Mutating a nanobody against a Halobacteriovorax PqqD family protein

The target is a PqqD family protein from Halobacteriovorax.

Target sequence: MESQLDNLYPVKKGKLAKDKDENFMLLNSEGKAYSTNSAILLIWELCSGESSVTQLCNELRANSKNNSVDLTEKVSEIIEKLNKAKLVEFKRLEH

Starting nanobody, numbered sequentially along the chain: QVKLQESGGGLVQPGESLTLSCAVSVRIFELFTMGWYRQAPGKQREMVASIATDGLTAYLDSVKGRFTVSRDNTKNTVKLQMNSLKPEDTAIYYCNARNSTPDGTYDYWGQGTQVTVSS

In silico complex, binder last:
Amino acid sequence: MESQLDNLYPVKKGKLAKDKDENFMLLNSEGKAYSTNSAILLIWELCSGESSVTQLCNELRANSKNNSVDLTEKVSEIIEKLNKAKLVEFKRLEH
Amino acid sequence: QVKLQESGGGLVQPGESLTLSCAVSVRIFELFTMGWYRQAPGKQREMVASIATDGLTAYLDSVKGRFTVSRDNTKNTVKLQMNSLKPEDTAIYYCNARNSTPDGTYDYWGQGTQVTVSS
């Protein structure tokens, strides 16, 4: 399970926008809008394609202060939701 | 990556002013509470000033009236105007970006900039 996360390199897709109430939302390539929050936006912003899911979890854990929950499960869950919404795609490792 | 870079530190005389600046490399900058912390040799790091996402500020009692924190969400910068500097203000000053959610609090720190007020 964790070794598979070492090979997944999420790349953020779509764009950041605001609704009429100034709340952030994410728009995928199909123009579909998704409501979001600070945690999802942070994870999405960090999905540059240069870090595996494992490396992203390590970065978040290293910068976490007081609310350490099992970050691997939470981060993986958020990235999967983003992928299903076409807001993240996975980059394949080339040899 | 969330990267913070401080600038504006230096050596000054008591009563003089300095402006510290922190550039933050993230598009969601306006969702971070920004802060200035300082640490003198042999002391614990202490919060000096903070500015929330809605612009609400807070200050260490000893700097109230002398220091002013501000942010520019279009330039992704936070500034600390330090007036009437005193020798006890001598420290390394760190920029902090805090993302607080129900799922966790994440802190990002700059490398710091030295402020020295001669005695």
């Amino acid at each position: 399970m964790e070794s598979q996360l070492d090979n997944l390199y999420p790349v953020k897709k779509g764009k950041l926008a605001k609704d009429k109430d100034e709340n952030f939302m994410l728009l995928n390539s199909e123009g579909k809008a998704y409501s979001t929050n600070s945690a999802i936006l942070l994870i999405w912003e960090l999905c540059s394609g240069e870090s595996s899911v494992t490396q992203l979890c390590n970065e978040l854990r290293a910068n976490s202060k007081n609310n350490s929950v099992d970050l691997t499960e939470k981060v993986s869950e958020i990235i999967e939701k983003l992928n299903k919404a076409k807001l993240v795609e996975f980059k394949r490792l080339e040899h | 990556q969330v990267k913070l870079q401080e600038s504006g530190g230096g050596l000054v005389q008591p009563g003089e002013s300095l402006t510290l600046s922190c550039a933050v490399s993230v598009r969601i900058f306006e969702l971070f509470t920004m802060g200035w912390y300082r640490q003198a040799p042999g002391k614990q790091r202490e919060m000096v000033a903070s500015i929330a996402t809605d612009g609400l500020t807070a200050y260490l009692d000893s700097v109230k009236g002398r220091f002013t924190v501000s942010r520019d969400n279009t330039k992704n910068t936070v500034k600390l105007q330090m007036n009437s500097l005193k020798p006890e203000d001598t420290a390394i000053y760190y920029c902090n970006a805090r993302n607080s959610t129900p799922d966790g609090t994440y802190d990002y720190w700059g490398q710091g900039t030295q402020v020295t007020v001669s005695s």

Every structure and binding outcome here comes from a prediction, and none has been measured.

1. The first design carries L31E/D107S, replacing a leucine in the binder's CDR1 loop with an acid and removing an acid from its CDR3 loop. The starting nanobody, the first incumbent, has no reliable placement on the target, so neither old residue has known partners. The design is inferior by the score. Its placement is also uncertain, and the effects of the two mutations cannot be separated.

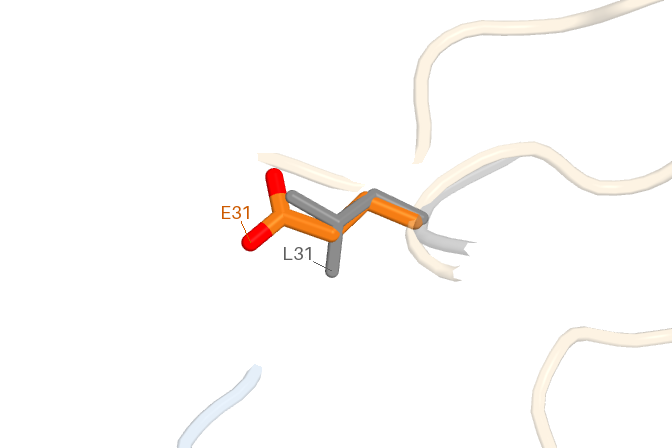
L31E with the old binder overlaid on the new pose, the old side chain gray and the new one orange; target residues are blue in close-ups, but none is near enough here. Dashes in these pictures mark polar contacts in a single prediction; only those that persist from model to model count as bonds in the text.

2. L31D changes the same CDR1 leucine alone, again with no contacts to go on. This design is predicted to bind more weakly than the incumbent. It finds no dependable pose, so the idea that position 31 prefers a hydrophobic side chain to an acid is only an inference.

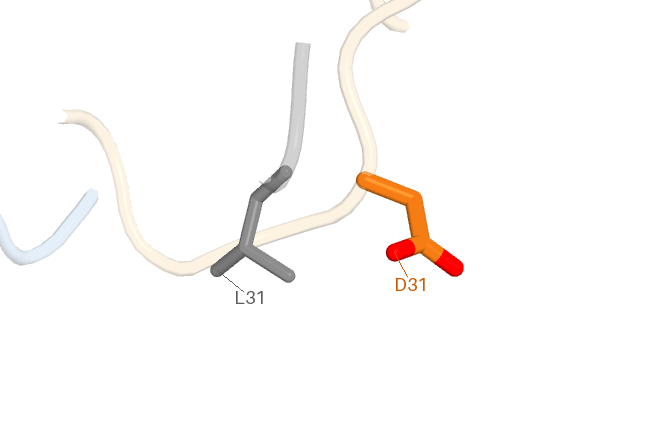
L31D with the old binder overlaid on the new pose and no target residue in range.

3. D107N turns the CDR3 aspartate, whose partners are unknown, into an amide of nearly the same shape. By the score, the result is inferior. Losing the negative charge may be the cost, but the modelled complex is too uncertain to show it.

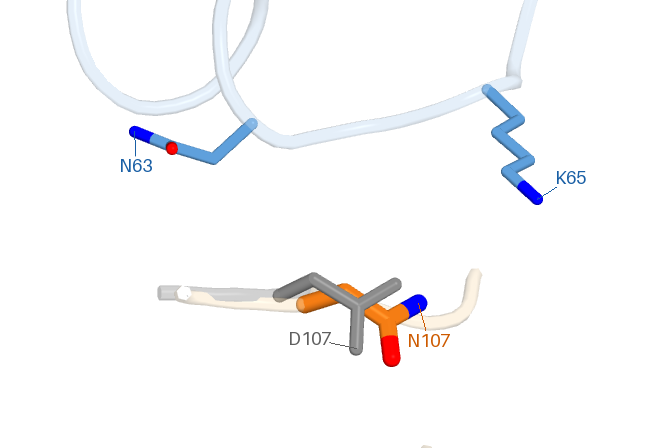
D107N with target residues N63 and K65.

4. D103E/Y108S lengthens one CDR3 acid and cuts an aromatic ring down to serine. Neither old residue has a trustworthy contact. The design is about level with the incumbent by the score and is not kept. Its pose stays unresolved, so the tie says little about either position.

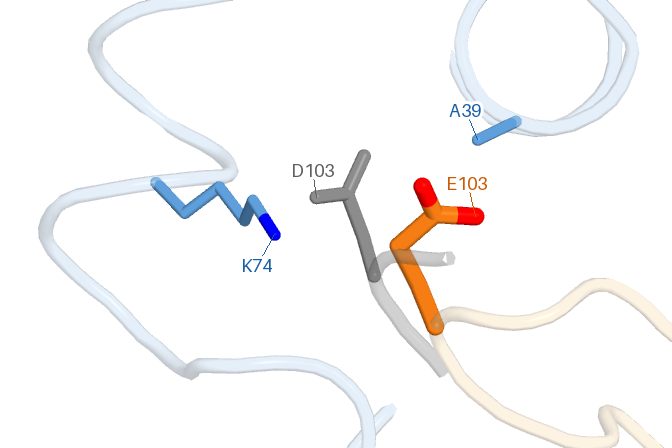
D103E with target residues A39 and K74.

5. R98F exchanges a positive charge near the start of CDR3, with no established partner, for an aromatic ring. Predicted binding is weaker. The binder still has no settled position, and no contact explains the loss.

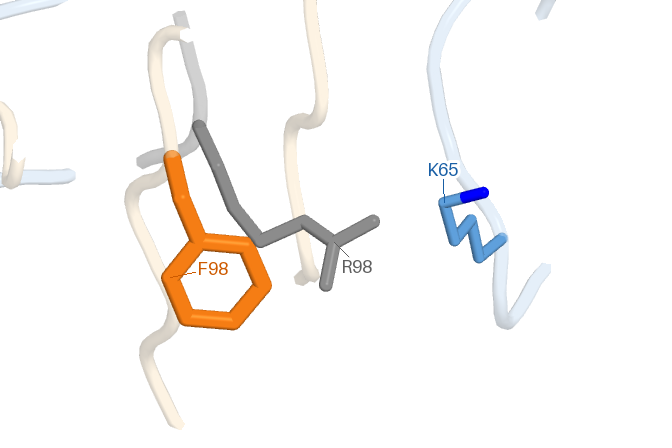
R98F with target residue K65.

6. R98F/N99Q repeats that mutation and lengthens the neighbouring asparagine, whose contacts are equally unknown. The pair is inferior to the incumbent by the score. No reliable pose emerges, and all that can be said is that glutamine does not rescue R98F.

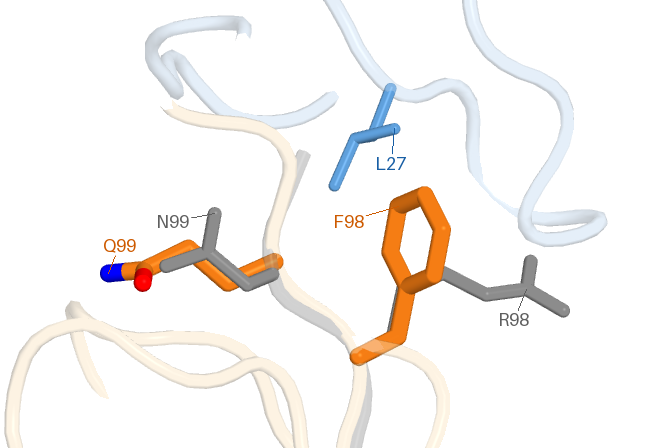
R98F/N99Q with target residue L27, the old binder overlaid on the new pose.

7. Y106H puts a smaller, more polar ring in place of a CDR3 tyrosine that has no assigned contacts. The design is predicted to bind more weakly, leaving the starting sequence as the incumbent. A large ring may be useful here, although there is no credible pose to support that reading.

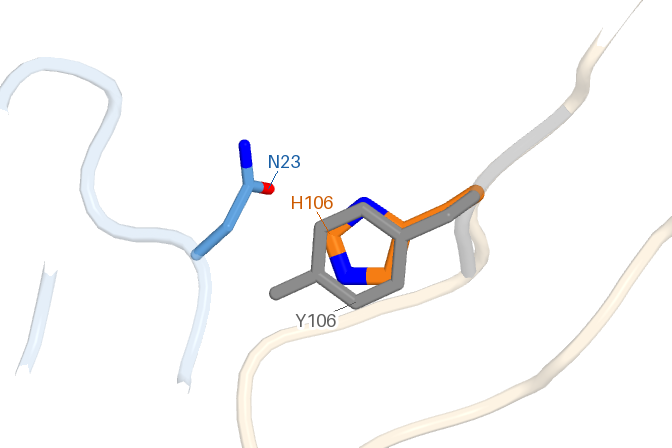
Y106H with target residue N23, the old binder overlaid on the new pose.

8. G104D/Y106F gives a flexible CDR3 glycine an acidic side chain and strips the hydroxyl from the same tyrosine. Neither has defined partners beforehand. This design is superior by the score and becomes the incumbent. A credible pose now appears: binder D104 hydrogen-bonds to target S64, and F106 rests against target L42, L60, N63, S64 and L71. A site lined with leucines plausibly suits phenylalanine better than the more polar tyrosine or histidine. Replacing glycine may also stiffen the loop, so the credit belongs to the pair.

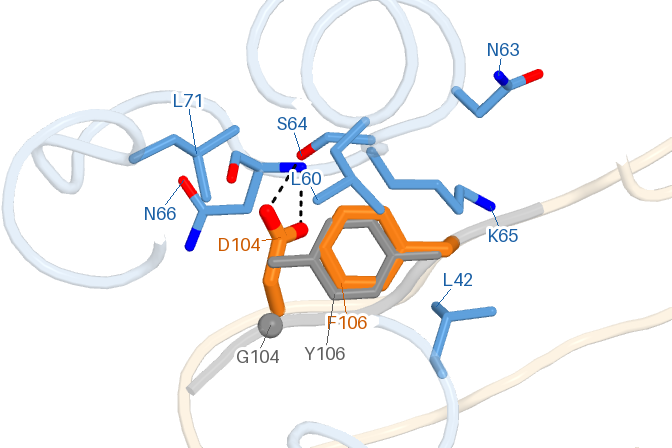
G104D/Y106F with target residues L42, L60, N63, S64, K65, N66 and L71.

9. D107E adds a methylene to an aspartate that meets the target through a hydrogen bond between its backbone and that of N63. The design is predicted to bind more tightly, and the mutation is carried forward. E107 keeps that bond, lies against target K65 and forms a salt bridge with it, probably because the longer side chain can reach the lysine's charge. Elsewhere, binder R27 gains a salt bridge with target E45, and the backbone of binder D103 bonds to target N66.

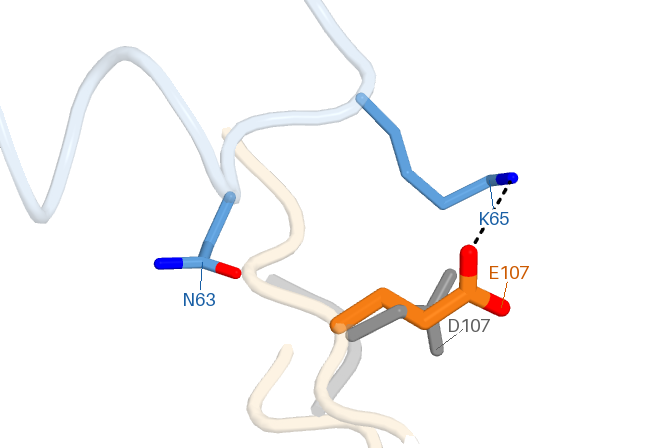
D107E with target residues N63 and K65.

10. I28M/D104E alters both loops. In the incumbent, I28 touches target L41, L42 and E45, while D104 hydrogen-bonds to S64 and to the backbone of N66, against which it also rests. Predicted binding is essentially unchanged, and the incumbent stays. M28 trades target L42 for L16, and E104 keeps the S64 bond while touching N66 and L71. The backbone bond to N66 passes from binder D103 to T105, and the salt bridges from binder E30 to target K18 and binder D103 to target K74 disappear. The gains may simply offset the losses.

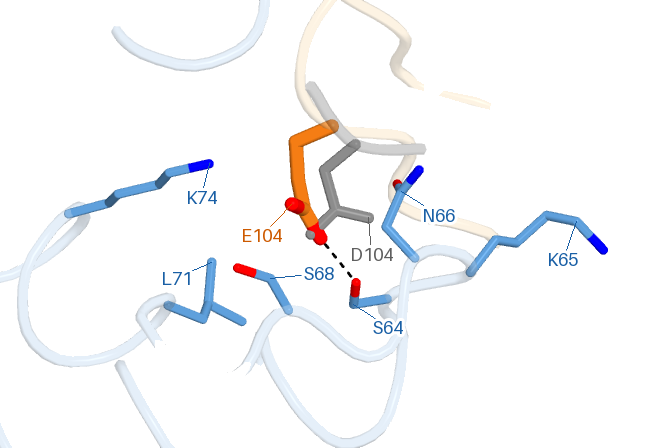
D104E with target residues S64, K65, N66, S68, L71 and K74.

11. V26G removes a CDR1 side chain that leans on target E45. The design proves inferior by the score. Glycine only grazes E45, so the likely cost is lost packing, perhaps together with a looser loop.

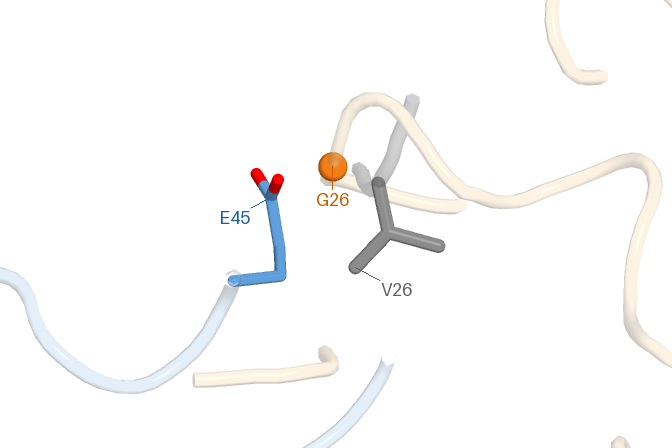
V26G with target residue E45.

12. S100R places a long, positive side chain at a CDR3 position whose backbone hydrogen-bonds to target S38. Tighter binding is predicted, making this the new incumbent. R100 forms the same backbone bond and adds no contact of its own, while its neighbour T101 now touches S38. The arginine's contacts do not explain the gain, which may come from a small shift in the loop.

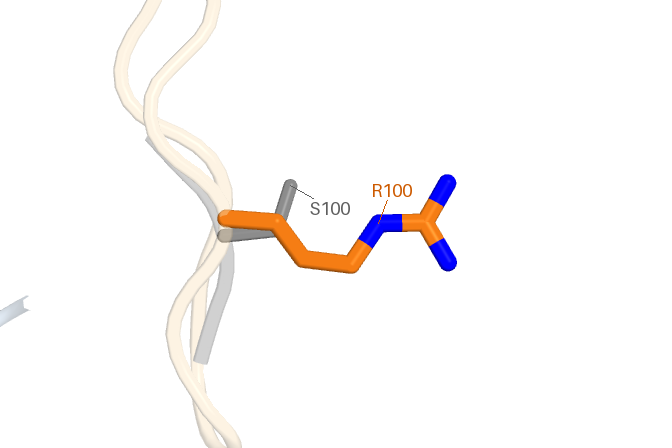
S100R, with no target residue near enough to draw.

13. E30Y/T105A replaces a CDR1 acid with an aromatic residue and trims a CDR3 threonine. E30 forms a salt bridge with target K18 and touches F24, while T105 lies against target K65 and bonds to it backbone to backbone. The design is far inferior by the score. A105 preserves both K65 interactions. Y30 gives up the salt bridge, touches target L16, F24 and E45, and hydrogen-bonds to E45. Binder L31 gains target L42, but V26 loses E45, R27 loses its backbone bond to E45, and I28 loses L41. The tyrosine may be displacing its neighbours, though this pair alone cannot assign the blame.

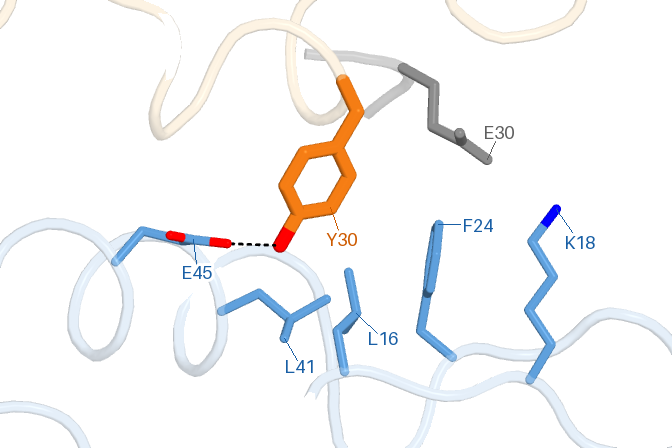
E30Y with target residues L16, K18, F24, L41 and E45.

14. I28V/E30G shrinks two CDR1 residues: I28, which sits against target L41, L42 and E45, and E30, the partner of K18 and F24. The design is predicted to bind more weakly. V28 reaches only E45, and G30 has no salt bridge and scarcely meets F24. Target S38 gains contacts with binder L31 and N99 but loses T101. Giving up both the leucine packing and the charge pair probably accounts for the decline, in unknown shares.

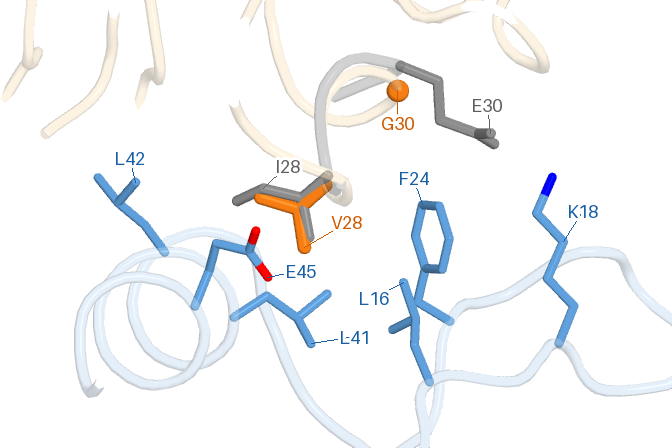
I28V/E30G with target residues L16, K18, F24, L41, L42 and E45.

15. N99L/D104F makes two polar CDR3 residues hydrophobic. N99 only brushes target S38 and L42, whereas D104 touches S64 and N66 and hydrogen-bonds to S64 and the backbones of K65 and N66. By the score the design is superior, and both mutations pass into the incumbent. L99 now settles against S38 and L42, and F104 exchanges the hydrogen bonds for contact with target L71 and K74. Binder L31 loses target L41. Added nonpolar packing seems to outweigh the lost bonds, which is reasonable because surface polar groups can bond to water instead. Either mutation could be carrying the gain.

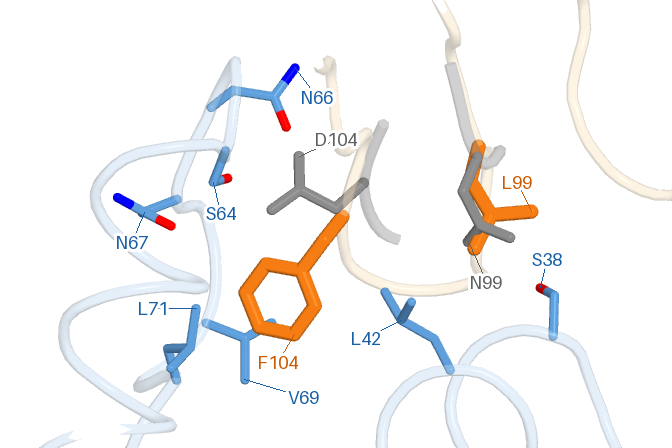
N99L/D104F with target residues S38, L42, S64, N66, N67, V69 and L71.

16. I28Q/F104M puts an amide where isoleucine touches target F24, L41, L42 and E45, and a flexible chain where phenylalanine touches L71 and K74. This design is predicted to bind far more weakly. M104 keeps the same partners. Q28 touches L16 and hydrogen-bonds to E45, but leaves F24 and both L41 and L42. The binder also loses the R27 backbone bond to E45 and the contacts of R100 and T101 with S38. A polar group on a hydrophobic patch is the likelier cause, although methionine may contribute.

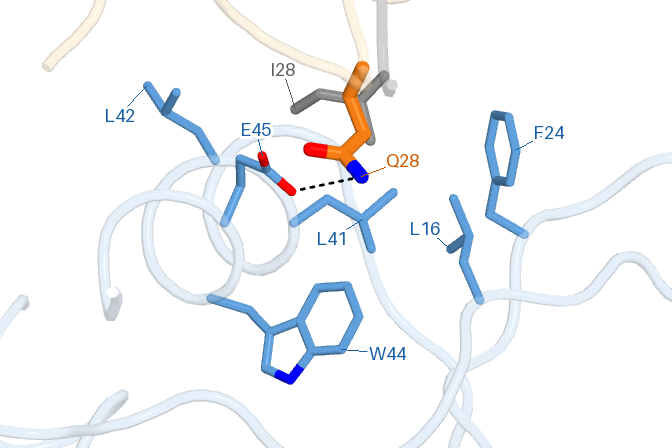
I28Q with target residues L16, F24, L41, L42, W44 and E45.

17. A58S adds a hydroxyl to a CDR2 residue with no persistent target contact. The design is comparable to the incumbent by the score and is not adopted. Serine finds no lasting partner either, as expected for a position outside the interface.

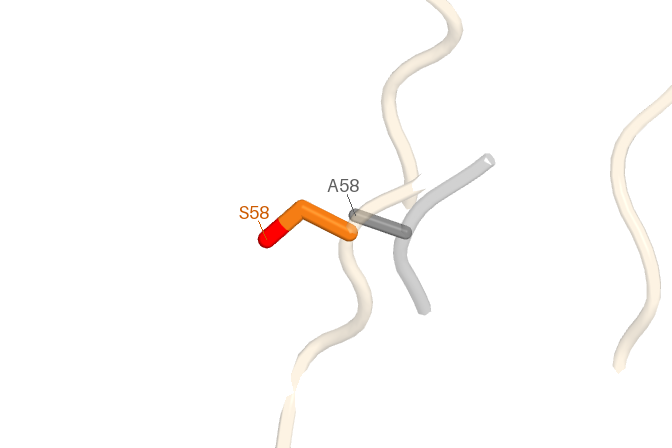
A58S, with no target residue near enough to draw.

18. E30Y, now alone, replaces the glutamate that pairs with target K18 and touches F24. The design is inferior by the score. Y30 again meets L16, F24 and E45 and hydrogen-bonds to E45, and again binder R27 loses its backbone bond to E45 and I28 loses L41. Binder L31 moves from F24 to L41 and L42, and the V2 backbone gains a bond to target E59. Tyrosine is thus unfavorable by itself, and the larger drop in design 13 suggests that T105A adds a cost there. Since design 10 loses the K18 bridge with no net penalty, disturbed CDR1 packing may matter as much as the missing charge.

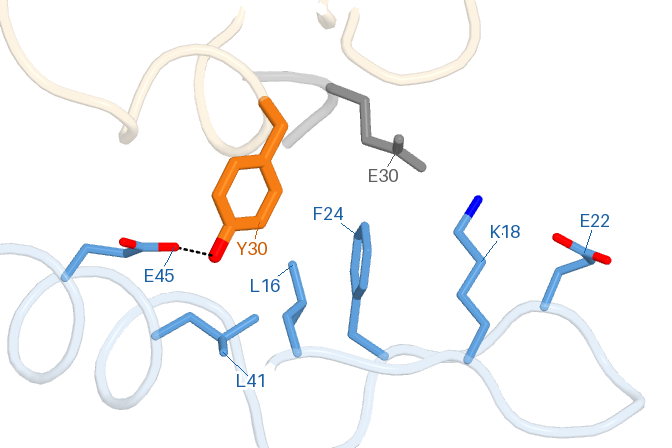
E30Y with target residues L16, K18, E22, F24, L41 and E45.

The best design overall is design 15, which differs from the start by N99L/S100R/G104F/Y106F/D107E. It is far superior to the starting nanobody by the score, and its interface is predicted with confidence.

Final sequence: QVKLQESGGGLVQPGESLTLSCAVSVRIFELFTMGWYRQAPGKQREMVASIATDGLTAYLDSVKGRFTVSRDNTKNTVKLQMNSLKPEDTAIYYCNARLRTPDFTFEYWGQGTQVTVSS

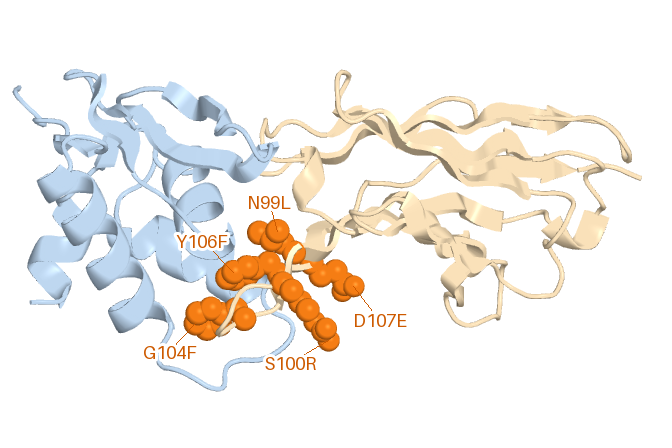
The whole final complex, with the target pale blue, the binder pale orange and the side chains that differ from the start as orange spheres.

Against this target, the predictions favor a CDR3 that presents hydrophobic side chains to a leucine-rich surface. Binder F106 lies among target L42, L60 and L71, with L99 on S38 and L42 and F104 on L71 and K74. Each arrives as part of a pair, so their separate contributions are uncertain. Around them, acids meet the target's lysines: binder D103 pairs with K74, and at position 107 glutamate reaches K65 and is preferred to aspartate. The backbones of binder R100, T105 and E107 bond to target S38, K65 and N63, respectively. Arginine is favored over serine at 100 for no evident direct reason.

In CDR1, the predictions favor valine at 26 and arginine at 27 against target E45, a sizeable hydrophobic residue at 28 that reaches target L41, and glutamate at 30 beside target K18 and F24. They disfavor glycine at 26 and tyrosine at 30, as well as the paired changes that shrink position 28 or make it polar. New contacts in this loop are not expected to help when they come at the expense of the packing between binder I28 and target L41.